# Reading a nanobody interface, mutation by mutation

Our target is the protein with UniProt accession Q9C0Y8, represented by this sequence: MSASHPGILHEYTERLVAFELVGKSNVTLTSNVTRSLLLFVGGLGDGLLTVPYVQELVNPLDEIGWSIVQVQTQSSYIGWGTGSLKRDDEDLHKAVDYFLHIGGADFSTRKIVLMGHSTGSQNVLYYLTQSILPNYLIAGIAQAPVSDREAAYQFNGKEKTKELVDWVKAEYLDKGLGNDVLPRSKVENFFGEVPTSANRCIDLTDVRGNDDFFSSDLSADDFAKTFGNLKEISGSTAHSQLILLMSERDEFVSPSTDKAQLLNRFRESIRPTTSNSSLSGIIPGATHNVGPKSSPEALKWLINQLITALRSFIDQ

Our starting binder is a nanobody of 121 residues: EVQLVESGGGLVQPGGSLRLSCAASGFTFSDYYMAWYRQAPGKGRELVARISHGGETHYADSVKGRFTISRDNAKNTLYLQMNSLRPEDTAVYYCARGVFSQNRGTEYDYWGQGTLVTVSS

A model of the two together, with the target as the first chain:
Amino acid sequence: MSASHPGILHEYTERLVAFELVGKSNVTLTSNVTRSLLLFVGGLGDGLLTVPYVQELVNPLDEIGWSIVQVQTQSSYIGWGTGSLKRDDEDLHKAVDYFLHIGGADFSTRKIVLMGHSTGSQNVLYYLTQSILPNYLIAGIAQAPVSDREAAYQFNGKEKTKELVDWVKAEYLDKGLGNDVLPRSKVENFFGEVPTSANRCIDLTDVRGNDDFFSSDLSADDFAKTFGNLKEISGSTAHSQLILLMSERDEFVSPSTDKAQLLNRFRESIRPTTSNSSLSGIIPGATHNVGPKSSPEALKWLINQLITALRSFIDQ
Amino acid sequence: EVQLVESGGGLVQPGGSLRLSCAASGFTFSDYYMAWYRQAPGKGRELVARISHGGETHYADSVKGRFTISRDNAKNTLYLQMNSLRPEDTAVYYCARGVFSQNRGTEYDYWGQGTLVTVSS
């Protein structure tokens, strides 16, 4: 359905954009008032305006002085198949740097929260664990932190997934061809029509592949390398908060997975422990992207959690 | 070219059993995700059971424990064993071929014509 969305399109680096949706106040990140932002990263196949709840966040966030900004990376839309978390992270650092340096003379501090949906959740966790964080990046939010590997197991079978991984290693990685695009006939039941490199396939589907942060069969030692390794904020003893929001009816999560238990395992692994937010939880009645098949209460719950979190960051 | 032909429907008394079959042709059956859906009069189409190309199964709560989905890749055939049938199981049952992708989840691109199951009260 066609619609117009008022906002500002920011070119944060050559040919990559971030879209700031404008709420009822007409205040933006370029206004001469203090304004903070929720920087939003979608999952595989996502881009601008593709995650349905983002539009519903505009006015609630606007009322408390926050802009929601949807970021396009090189991995947006079909670009993810030949990308990586590292490449995404480089794009996101450019976006954060851009937003730290724009605005009116009245900006002395600006809070940034990085939020990811689905594989955007891997982007958030990766961002928080790779290097010392910018002074104003105060939280990461991971909505639907879902294992891509276990989704492949659920829908394609564990043995078929392992066969693909073994074949890719033997025919591509062992031959130094990790950047080569795989034949569609070998991968279309995993990645559809999206051109997918050998490295990207392994990142998403191998045990402890580079995207493999959220699988239920990972050990406490595995989680310690990620959830247990949040980096400090530059020039401070403070650390960013990490909020984890699972969808109760997530269709990409195996019915056999106990989401509450898995969420607890993630949270217990968070270090420093002060980064483990009490606002983490399971969105009642929500599908993967909190879309129209979700219960009516799901979106309201999500908005309330986000507003509670964002208000708490203003008071600091 | 892709064809899905259901059979095995019919009239059965409550508590009885039926076995539905779906003969598949025109594609490499073993490479595809398969499902049974049903549609009762005046209602929307609902998932009954699904089975991945690797054999992983999922069932709707209303049929779990009573229905069993299976596949025979050598015969290109999908099955639904329905036991302990109830009047509310009365519906047209459809075989569907699905695809999965990491970015879109499951989508069903071909459907059979359906086979009617009537559980008499």

Numbering runs sequentially along each chain, with no antibody scheme. Structures and outcomes alike are computed rather than measured, each effect coming from a comparison of predicted interfaces.

Let's look at the site. The target's helices supply nonpolar residues such as W80, A151, A152, F155, F190, F191 and L204, alongside the polar D148, Q154, N156 and K160. Its loops add L44, G45, F252 and P255. We judge each step against the running best, beginning with the starting design.

## 1. S101→F + T106→Y

We begin by making two small residues in the binder's CDR3 loop aromatic. The starting design has no reliable placement on the target, so we cannot say what they touch. Against the running best, this variant loses on predicted affinity. Its placement is also uncertain, leaving no contacts to explain the loss.

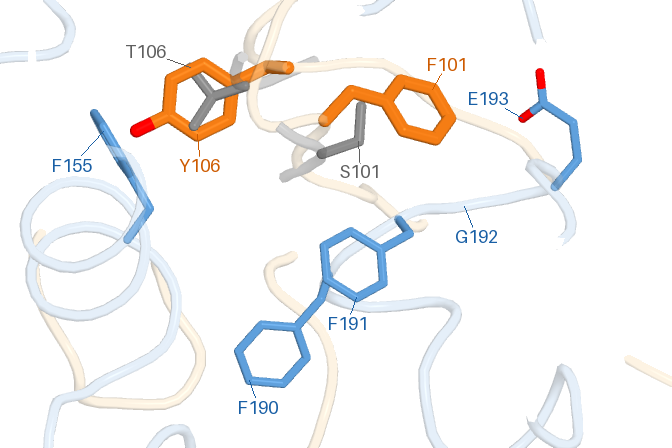
Here is S101→F + T106→Y with target F155, F190, F191, G192 and E193, old side chains in gray, new ones in orange and target residues in blue. Each close-up shows one of several predicted models, with close polar atoms joined by dashes; only those that persist from model to model count as bonds in the text.

## 2. V99→T + T106→G

Still in CDR3, we add a hydroxyl at 99 and remove the side chain at 106, with the original contacts again unknown. In our computational screen, the pair is predicted to weaken binding. No dependable binding geometry emerges. Glycine may loosen the loop, but that is conjecture.

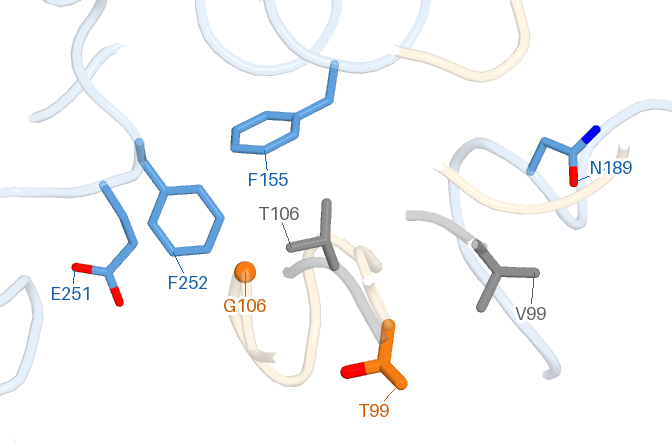
V99→T + T106→G appears with target F155, N189, E251 and F252.

## 3. R50→H + F100→D

Now an arginine in CDR2 becomes histidine, and a phenylalanine in CDR3 becomes an acid. Neither original has partners we can assign yet. Here's the takeaway: predicted binding deteriorates. This variant cannot be placed with confidence either, so the cause stays open and we keep the starting design.

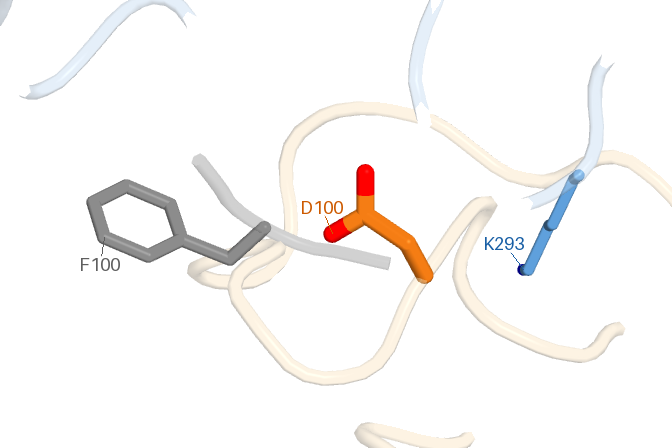
F100→D is shown with target K293, the old binder laid onto the new pose.

## 4. N103→Q + T106→S

These CDR3 mutations lengthen an amide by one carbon and remove a methyl group, at positions whose starting contacts are unknown. Together they likely make a tighter binder than the running best, according to the prediction, and we carry both forward.

Now we have an interface to read. Binder Q103 rests against target L44, G45 and W80, while binder S106 meets target F155. Glutamine's extra reach may help seat the loop, and serine may fit more easily beside the ring, but we cannot divide the credit.

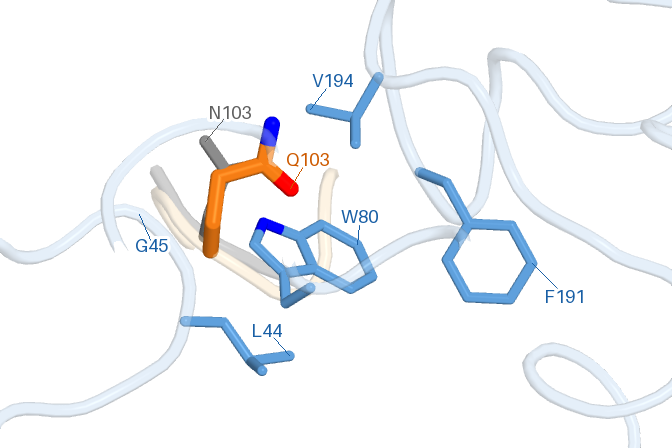
N103→Q is shown among target L44, G45, W80, F191 and V194.

## 5. R50→W + H53→Q

In CDR2, R50 hydrogen-bonds to target Q154 and leans on F155. Binder H53 bonds to the backbone of target N156 and lies against N156 and K160. After these mutations, the computed affinity for the target is lower, and the binder no longer has a clear placement. A rigid indole may be a poor substitute for arginine's flexible, polar reach, though the change at 53 could also be responsible.

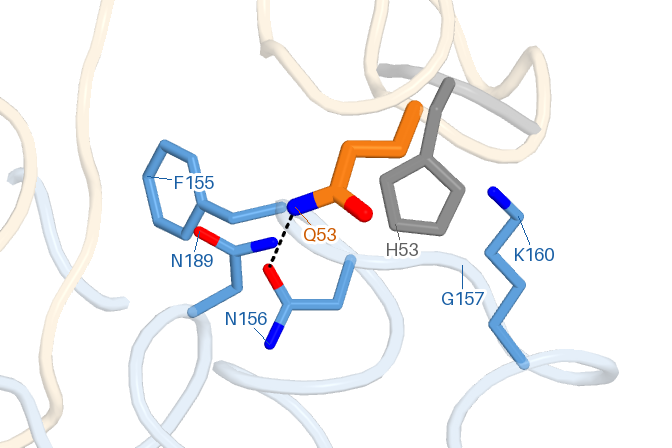
H53→Q appears with target F155, N156, G157, K160 and N189.

## 6. H58→W + F100→W

Here we enlarge two binder rings. H58, in CDR2, touches target P255, and F100 covers target A151, A152 and F155. The predicted outcome is a greatly destabilized complex, with no trustworthy geometry. Perhaps the patch that accommodates phenylalanine has no room for tryptophan, but neither mutation is tested alone.

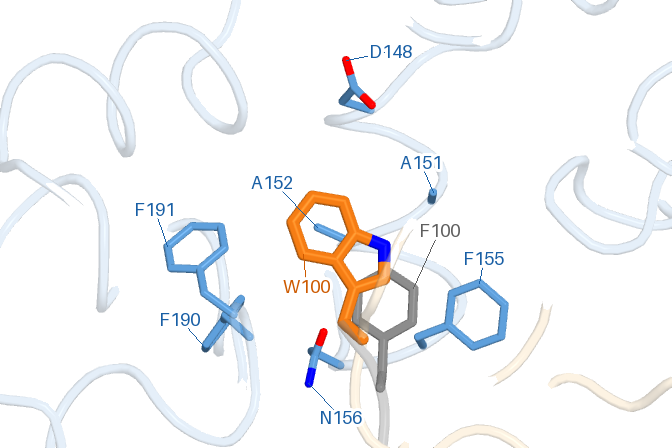
F100→W is drawn with target residues including A151, A152, F155 and F190.

## 7. S52→L + H58→Y

Binder S52, also in CDR2, only grazes target Q154 and F155, while binder H58 sits on target P255. Against the running best, this variant roughly ties on predicted affinity.

The leucine settles against target Q154 and F155, and the tyrosine spreads over Q154, S254 and P255. Elsewhere, binder H53, Q102 and Q103 lose their packing against target K160, D148 and L44, respectively. The gains and losses may cancel, and we stay with the step 4 design.

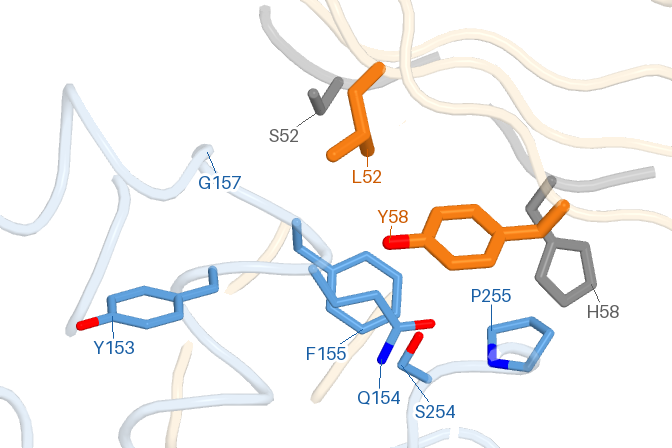
S52→L + H58→Y is shown with target Y153, Q154, F155, G157, S254 and P255.

## 8. H53→S + H58→Y

We pair the same tyrosine with a smaller residue at 53. Recall that the two histidines meet target N156 and K160 from position 53, and P255 from 58. Our screen predicts that this pair strengthens binding, so both mutations join the running best.

Binder Y58 stays on target P255. Binder S53 keeps the bond to target N156 and the contact with K160, and adds a backbone-to-backbone hydrogen bond with F155. Further hydrogen bonds link binder S30, G54 and Q103 to target K160, N156 and W80, respectively. Serine plausibly lets the CDR2 backbone approach more closely, although tyrosine may contribute too.

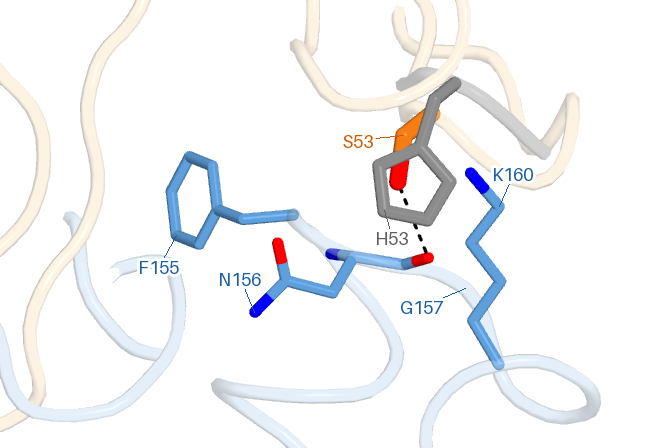
H53→S appears with target F155, N156, G157 and K160.

## 9. Q102→K

Back in CDR3, Q102 lies against target D148 and F191, hydrogen-bonds to the D148 backbone, and pairs its own backbone with that of F190. Lysine brings a positive charge here. The takeaway is that predicted binding deteriorates sharply.

Lysine does form a salt bridge with target D148, bonds to S118 and touches F252. But its backbone no longer pairs with target F190, and binder S30 and S53 lose their backbone bonds to target K160 and F155. Binder Y32 and F100 gain contacts, which suggests that accommodating the charge shifts the whole interface. A new salt bridge can come with a much poorer fit overall.

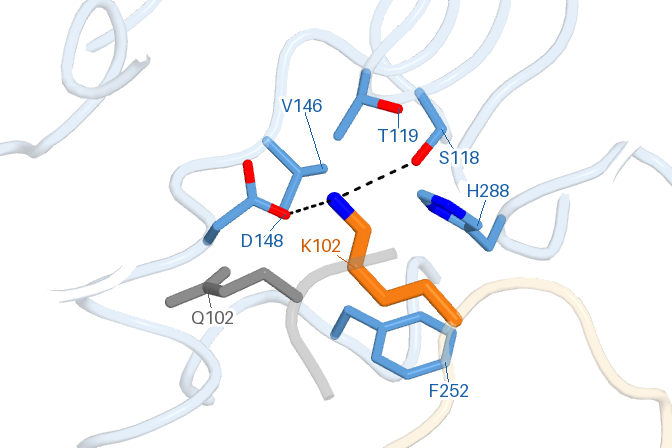
Q102→K is shown with target residues including S118, D148 and F252, the old binder laid onto the new pose.

## 10. Q102→F

We replace the same glutamine, beside target D148, F190 and F191, with an aromatic ring. The modelled result is likely neither tighter nor looser than the running best, which stays as it is.

Phenylalanine keeps the backbone bond to target F190 and contacts L44, D148, A152, F190, F191, L204 and T205. However, binder D31, S53 and G54 lose backbone bonds to target N189, F155 and N156. The ring seems to suit this largely nonpolar pocket, while its bulk may disturb the other loops.

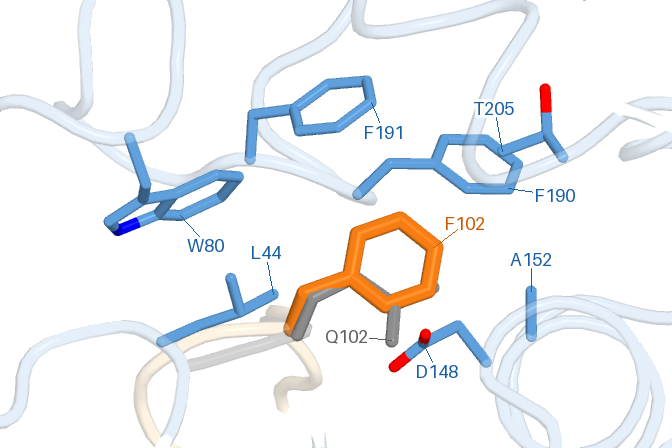
Q102→F is drawn among target L44, W80, D148, A152, F190, F191 and T205.

## 11. R104→I

R104, in the binder's CDR3, only brushes target F252. After the change to a branched, nonpolar isoleucine, predicted affinity is lower.

Isoleucine makes similarly faint contact. Binder E56 gains a contact with target K158, but binder D31 loses a salt bridge to target K160, and binder Q103 loses its packing against target L44 and W80. The local contacts don't explain this, so arginine may act indirectly, through loop shape or charge.

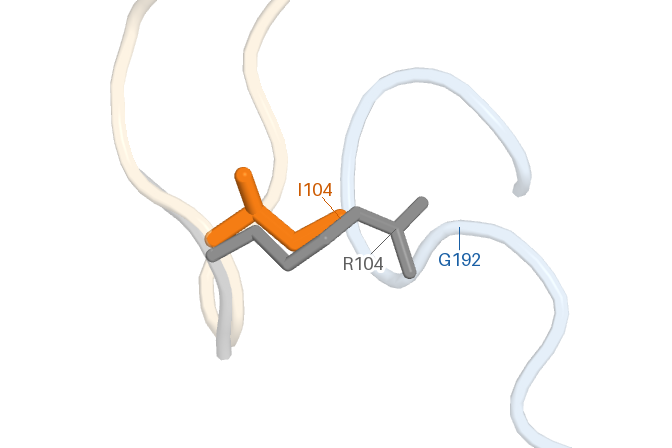
R104→I appears with target G192.

## 12. Q102→L

We return to binder Q102, with its packing against target D148 and F191 and its bonds to the D148 and F190 backbones, and try leucine. The computed outcome is a more stable complex, and we carry L102 forward.

Leucine gives up the hydrogen bond to target D148, keeps the other contacts and reaches L204. Next door, binder Q103 gains a bond to the backbone of target G45. Taking lysine, phenylalanine and leucine together, we can infer that this pocket prefers a nonpolar side chain of moderate size.

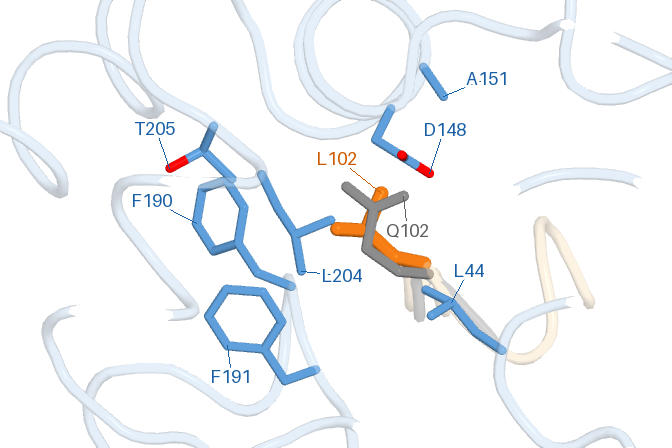
Q102→L is shown among target L44, D148, A151, F190, F191, L204 and T205.

## 13. R50→S + R104→D

Here we replace two binder arginines: R50, which bonds to target Q154 and lies against Q154 and F155, and R104, which skims target F252. Against the running best, the variant loses on predicted affinity.

Serine makes no lasting target contact, aspartate hardly reaches F252, and binder Q103 loses its bond to target G45. Lost reach at 50 is a plausible cause, but the charge reversal at 104 may matter too.

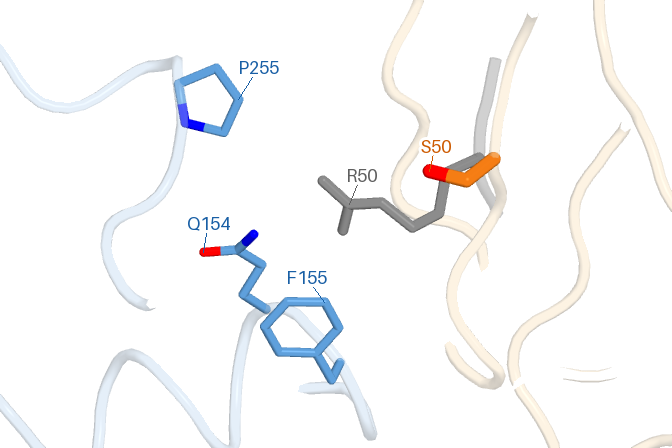
R50→S is drawn with target Q154, F155 and P255.

## 14. S30→D + R50→S

Binder S30, in CDR1, hydrogen-bonds through its backbone to target K160. We make it acidic and again shorten R50, the partner of target Q154 and F155. In our screen, the pair is predicted to weaken binding.

Despite their opposite charges, binder D30 scarcely meets target K160, and binder S50 again finds no steady partner. CDR2 gains hydrogen bonds to target Q154, F155 and S254, but binder S53 and Q103 lose packing against target K160 and W80. The new bonds apparently cannot repay those losses.

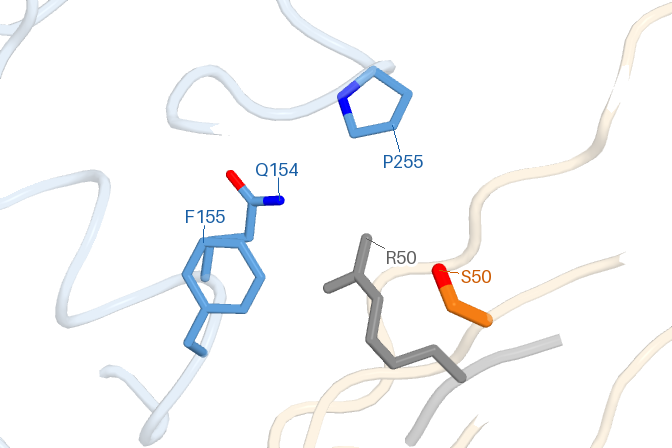
R50→S appears in this variant with target Q154, F155 and P255.

## What this target wants

The overall best is the step 12 design, carrying H53→S + H58→Y + Q102→L + N103→Q + T106→S. Its predicted binding is far better than the start's, and its modelled interface is moderately confident.

Here is its sequence: EVQLVESGGGLVQPGGSLRLSCAASGFTFSDYYMAWYRQAPGKGRELVARISSGGETYYADSVKGRFTISRDNAKNTLYLQMNSLRPEDTAVYYCARGVFSLQRGSEYDYWGQGTLVTVSS

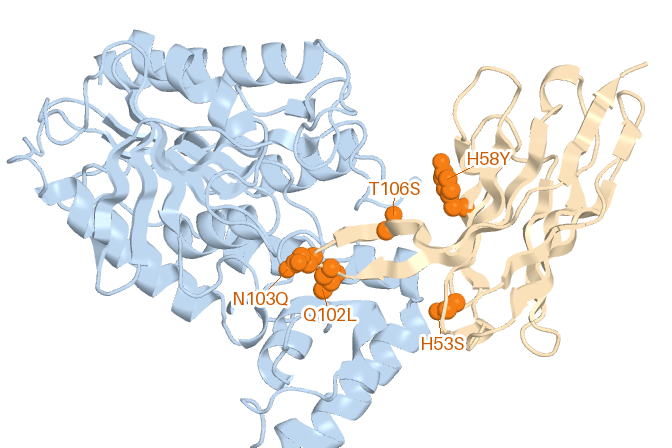
The whole final complex shows the target in pale blue, the binder in pale orange and the side chains that differ from the start as orange spheres.

In CDR3, the predictions favor nonpolar packing of the appropriate size. The clearest case is leucine at 102, against target D148, F191 and L204, with its backbone bonded to F190. Around it, binder F100 covers target A151, A152 and F155, binder Q103 offers a long amide to target G45 and W80, and a small serine at 106 meets target F155.

In CDR2, they favor a long hydrogen-bond donor, arginine, at 50 for target Q154, a small serine at 53 beside target N156 and K160, and tyrosine at 58 on target P255. CDR1 adds backbone bonds from S30 and D31 to target K160 and N189. Apart from position 102, these side-chain preferences rest on paired mutations, so hold them loosely.

The predictions argue against lysine at 102, paired tryptophans at 58 and 100, and replacing the binder's R50 or R104, even though R104 makes little contact. Above all, they favor side chains that add contact while leaving the neighboring loops' hydrogen bonds and packing in place.